A leucine on a loop of the target sits in the middle of this site, with side chains from two binder helices gathered around it. The target is the [ribosomal protein bS18]-alanine N-acetyltransferase of Cyanobacteriota, possibly one domain of it, and the binder is a 78-residue minibinder. All structures and binding outcomes here come from computation, and none is measured.

Target sequence: MVLEAVKVKNLTEKELDQVLELDSLCFGGLWSLDGYKREIASPNSCLLILTINIKESEKVIGLGCFWSILEEAHLTILAIHPDFQGKSLGKLLLTKLLEKAEKKGLERATLEVGENNKKALNLYKQFGFVEAGRRKKYYKKTDEDALILWKKFI

Starting binder: SIEEEIARLVREILAELKKVMPGEDYNEVVESLKTMPPKQQFDLLNEATIEFAKGNPEVRQRAKNLLVQLRKATIRLQ

Binder helices 3 and 4 surround that leucine, target L70, and reach the neighboring strand residues W67 and I69. Each mutant is made from and compared with the template, meaning the best design so far.

## Mutant 1: N46Q/K72I

N46Q/K72I ranks far worse than the starting design. On helix 3, binder Q46 keeps the hydrogen bond to the target's L70 backbone and also reaches N44 and I69, while binder F42 loses I69. On helix 4, binder I72 still rests on target W67 but cannot form the lysine's salt bridge with target E112. Either change could be responsible, and neither is kept.

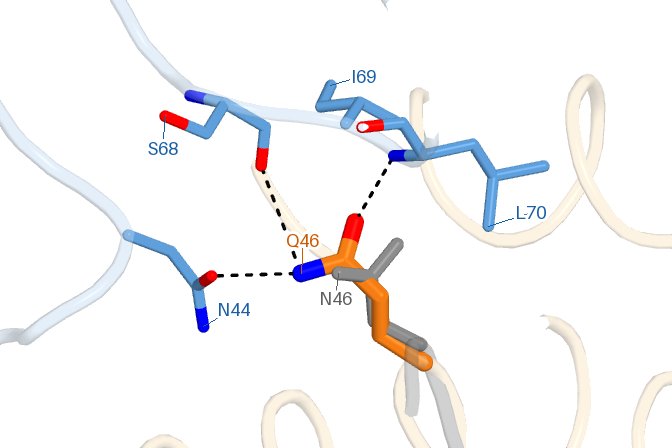
Binder change N46Q, with the old side chain gray, the new one orange, and target N44, S68, I69 and L70 blue. Only one of the repeated predictions is pictured each time, with dashes for its possible hydrogen bonds; a bond that most other predictions lack is treated as absent in the text.

## Mutant 2: F42Y/K72Y

F42Y/K72Y scores below the template. Binder Y42, on helix 3, gains a hydrogen bond to the backbone of target S68 but gives up the phenylalanine's contact with target I69. Binder Y72 stays against target W67 without the salt bridge to E112. The new hydrogen bond may not repay these losses, though the two changes cannot be judged separately.

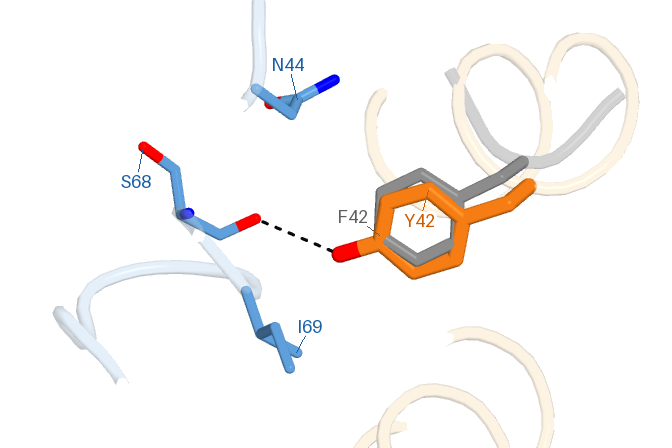
F42Y beside target N44, S68 and I69.

## Mutant 3: F42I

F42I is predicted to destabilize the complex greatly. The phenylalanine lies against target N44 and I69, whereas isoleucine finds no lasting partner, and binder L67, R71 and I75 lose some packing too. A shorter, branched side chain probably cannot span the gap that the ring fills, so being hydrophobic seems insufficient here.

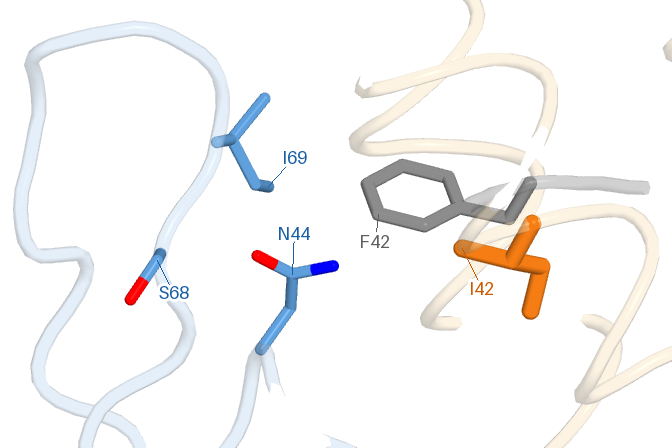
F42I with target N44, S68 and I69.

## Mutant 4: R71K/L77E

R71K/L77E, both on helix 4, ranks lower than the template. Binder K71 preserves the salt bridge with target E39 and adds a hydrogen bond to target S42, but no longer touches I69. Binder E77 loses the backbone hydrogen bond that leucine makes to target R38 and forms no salt bridge in return. Either loss may contribute, and the starting design remains the template.

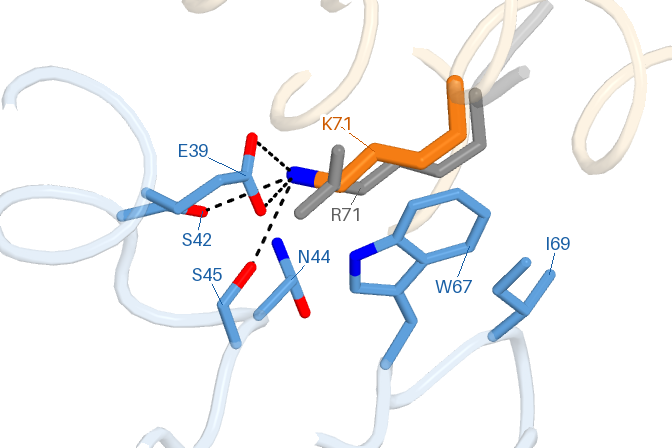
R71K among target E39, S42, S45, W67 and I69.

## Mutant 5: K64E

K64E is expected to hurt binding. This helix 4 lysine pairs with target E72, although it also lies near the positive target R108. Glutamate keeps the contact with target L70 but puts a negative charge beside E72. Turning that attraction into repulsion is the likely cost.

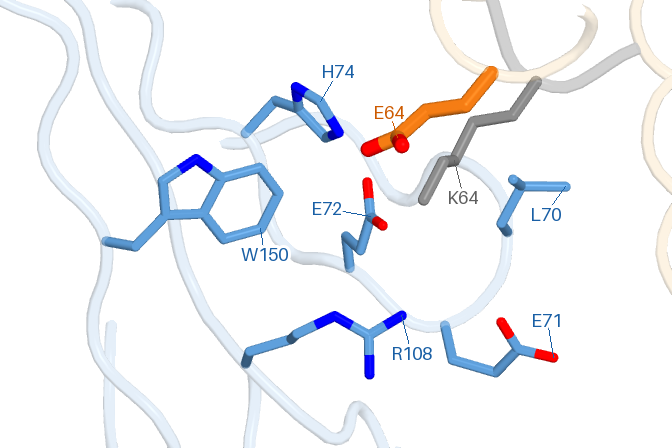
K64E near target L70, E71, E72 and R108.

## Mutant 6: R71Y

R71Y is predicted to stabilize the complex and becomes the template. The arginine's salt bridge with target E39 and hydrogen bond to target S45 disappear. Tyrosine retains the target's W67 and I69, extends to H74 and hydrogen-bonds to T76. Meanwhile binder K39 takes over the bond to S45, and both it and binder F42 settle against W67. A neutral ring plausibly suits these largely aromatic and nonpolar strand residues, though the rearranged neighbors may share the credit.

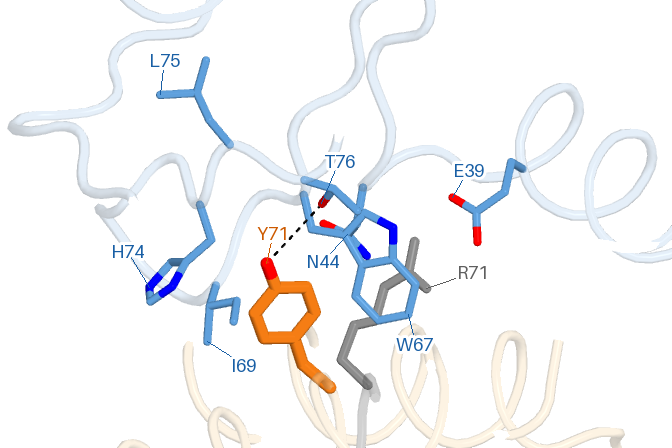
R71Y with target E39, W67, I69, H74 and T76.

## Mutant 7: Q78H

Q78H scores below the new template. At the binder's C-terminus, glutamine leans on target W31, hydrogen-bonds to target R38 and pairs backbone to backbone with target S32. Histidine only grazes S32 and R38, and binder K39 and F42 come away from target W67. The flexible amide appears to help anchor this end of the binder.

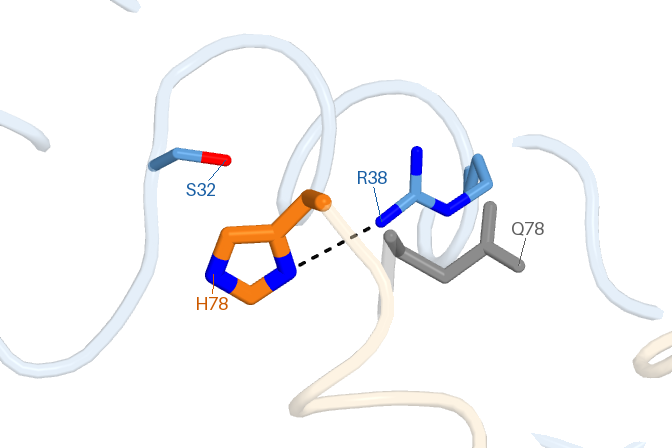
Q78H near target S32 and R38, with the old binder laid onto the new pose.

## Mutant 8: Y71R/K72H

Y71R/K72H ranks about level with the template. The restored binder R71 now occupies the tyrosine's site at target W67, I69, H74 and T76, and bonds to the target's L75 backbone. It also takes over the salt bridge with target E112 from binder position 72, where histidine hydrogen-bonds to target E112, R135 and Y138. The changes may offset each other, or the added polar bonds may only repay the cost of shedding water. The template keeps Y71 and K72.

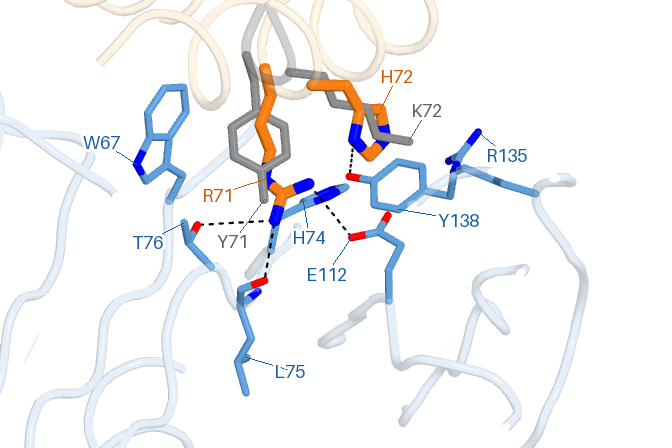
Y71R/K72H among target W67, H74, T76, E112, R135 and Y138.

## Mutant 9: E28R

E28R leaves predicted binding essentially unchanged. Neither side chain makes a lasting contact with the target from this spot on helix 2, which probably explains why even a charge reversal is tolerated. The change is not kept.

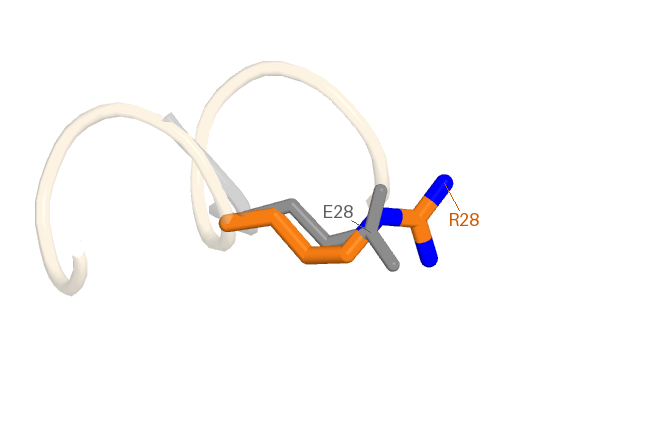
E28R, with no target residue close enough to draw.

## Mutant 10: Y26F

Y26F scores about the same as the template and is also left behind. Neither ring engages the target from helix 2, so the missing hydroxyl seems to have no role at the interface.

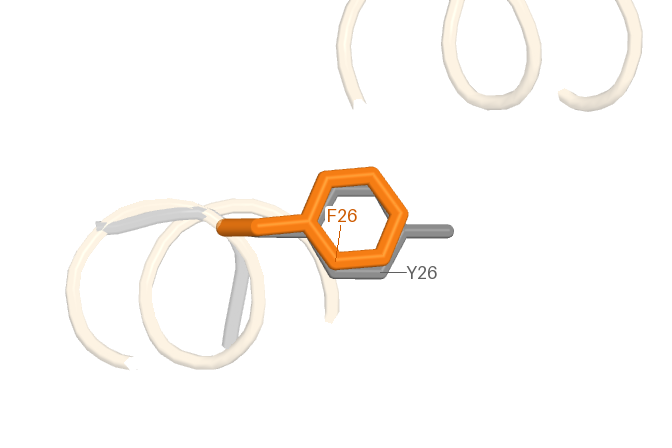
Y26F, with no target residue within drawing range.

## Mutant 11: K39M

With K39M, the design ranks far lower. This helix 3 lysine lies along target R38, E39 and W67 and hydrogen-bonds to target S42 and S45. Methionine merely brushes target S42 and N44, the binder shifts, and binder D43 and N46 lose hydrogen bonds as well. Methionine has a similar reach but no amino group, suggesting that the polar tip helps hold the helix in place.

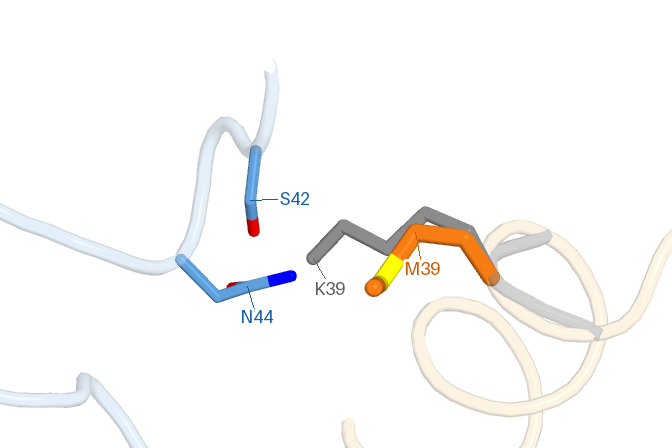
K39M near target S42 and N44, with the old binder overlaid on the new pose.

## Mutant 12: K72M

K72M is expected neither to help nor to hurt. The lysine forms a salt bridge with target E112 but sits near the positive target R135. Methionine removes both the attraction and the repulsion, and rests against target R135 and Y138. The exchange appears even, so this salt bridge looks dispensable in the current template, which stays as it is.

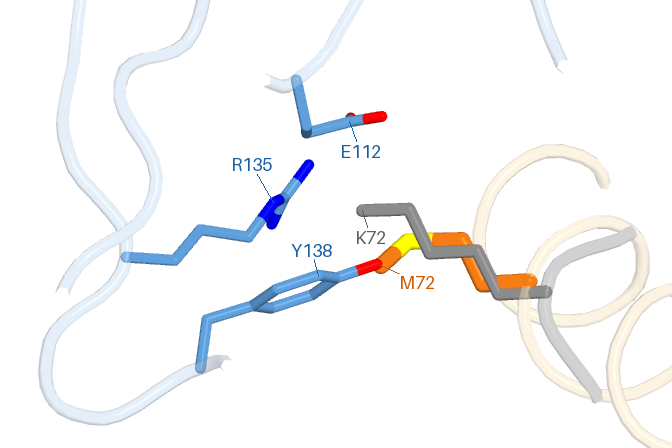
K72M beside target E112, R135 and Y138.

## Mutant 13: F42Y/R60S

F42Y/R60S scores far below the template. Before the changes, binder F42 covers target W67 and I69, while binder R60 on helix 4 touches target L70 and pairs with target E71. The mutant cannot be placed reliably on the target, so its contacts are unknown. Adding a hydroxyl at a nonpolar patch and removing a salt bridge could each be costly, but neither is tested alone.

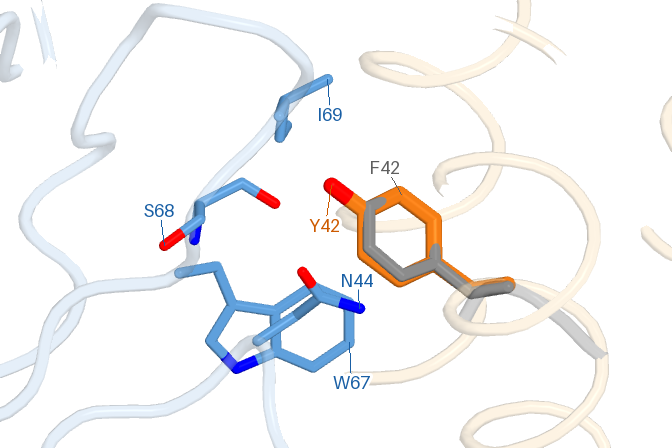
F42Y with target N44, W67, S68 and I69, the mutant laid onto the earlier design's pose.

## Mutant 14: K64R

K64R ranks worse than the template. Arginine reproduces the lysine's packing at target L70 and E72, its salt bridges with target E71 and E72, and its closeness to target R108. The contacts do not explain the drop, but preserving the charge is evidently not enough.

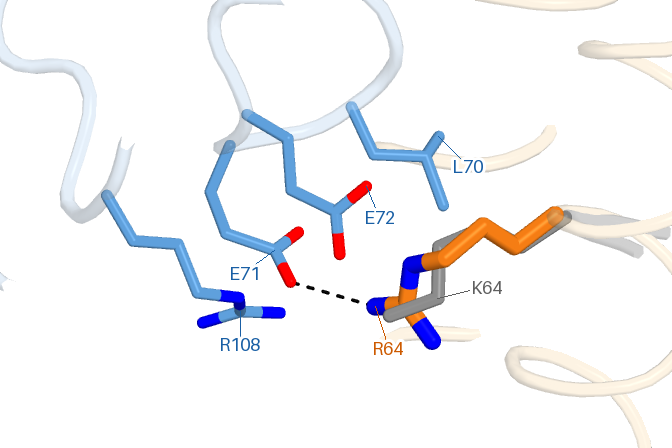
K64R with target L70, E71, E72 and R108.

## Mutant 15: P37N/Y71M

P37N/Y71M is expected to help, and both changes enter the template. Binder N37, in a loop, touches target R38 just as proline does. Binder M71 keeps the packing against target W67, I69 and H74 without the hydrogen bond to T76, and binder L67 now reaches I69. Flexible methionine may fit this surface better, or replacing proline may relax the loop before helix 3. The pair does not reveal which matters.

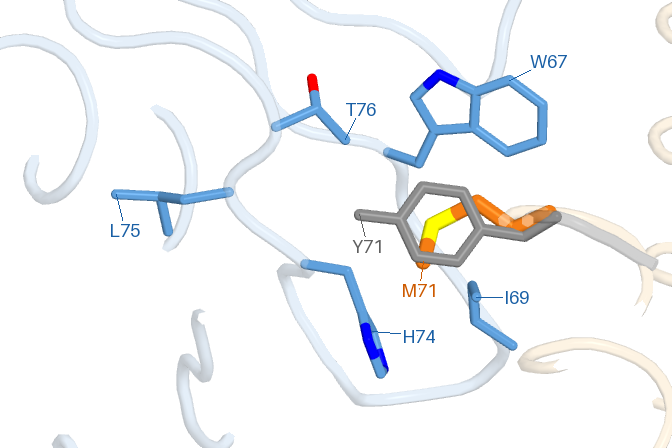
Y71M against target W67, I69, H74 and T76.

## Mutant 16: L67I/Q78T

L67I/Q78T is predicted to destabilize the complex. On helix 4, binder I67 meets target I69 as leucine does. Binder T78 stays on target W31 and hydrogen-bonds to it, but loses the glutamine's links to target S32, G35 and E39. The contacts point toward the shorter terminal residue, in line with Q78H, although L67I may contribute.

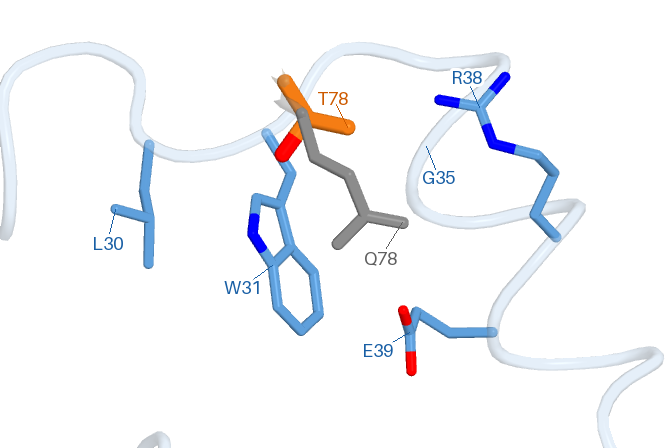
Q78T near target W31, G35, R38 and E39.

## Mutant 17: D43K

D43K ranks far worse than the template. The helix 3 aspartate hydrogen-bonds to target S42 and N44, whereas lysine only rests on target P43. Binder K39 also loses its bond to S42, and binder N37 leaves target R38. This target loop seems to suit a short hydrogen-bond acceptor much better than a long, positive donor.

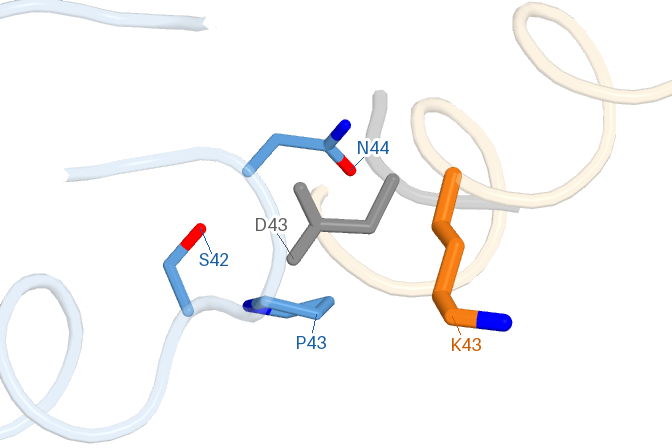
D43K beside target S42, P43 and N44.

## The final design

The best design is mutant 15, which differs from the start by P37N/R71M, with position 71 passing through tyrosine on the way. It ranks far better than the starting design, and its interface is predicted with confidence.

Final binder: SIEEEIARLVREILAELKKVMPGEDYNEVVESLKTMNPKQQFDLLNEATIEFAKGNPEVRQRAKNLLVQLMKATIRLQ

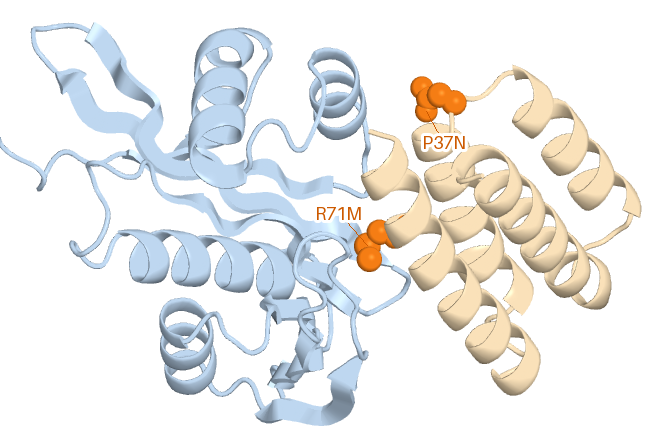
The whole final complex, with the target pale blue, the binder pale orange and the changed side chains, N37 and M71, as orange spheres.

## What the target wants

The predictions favor nonpolar cover over target W67, I69 and H74, supplied by phenylalanine at binder position 42 and a large, neutral side chain at 71. Tyrosine serves at 71, and methionine together with N37 ranks higher still.

Around that patch they favor particular polar residues. Binder K39 and D43 hold the target's stretch from S42 to S45, and binder Q78 secures the end of the chain at target W31 and S32. Binder R60 and K64 flank target L70 and pair with the acidic E71 and E72 beside it, with lysine preferred over arginine at 64.

The predictions argue against isoleucine at binder position 42, removing the polar tip at 39, reversing the charge at 43 or 64, and giving up the terminal glutamine. Tyrosine at 42 is also suspect, though it appears only alongside other changes. Binder positions 26, 28 and 72 tolerate the single changes tried, with no predicted gain.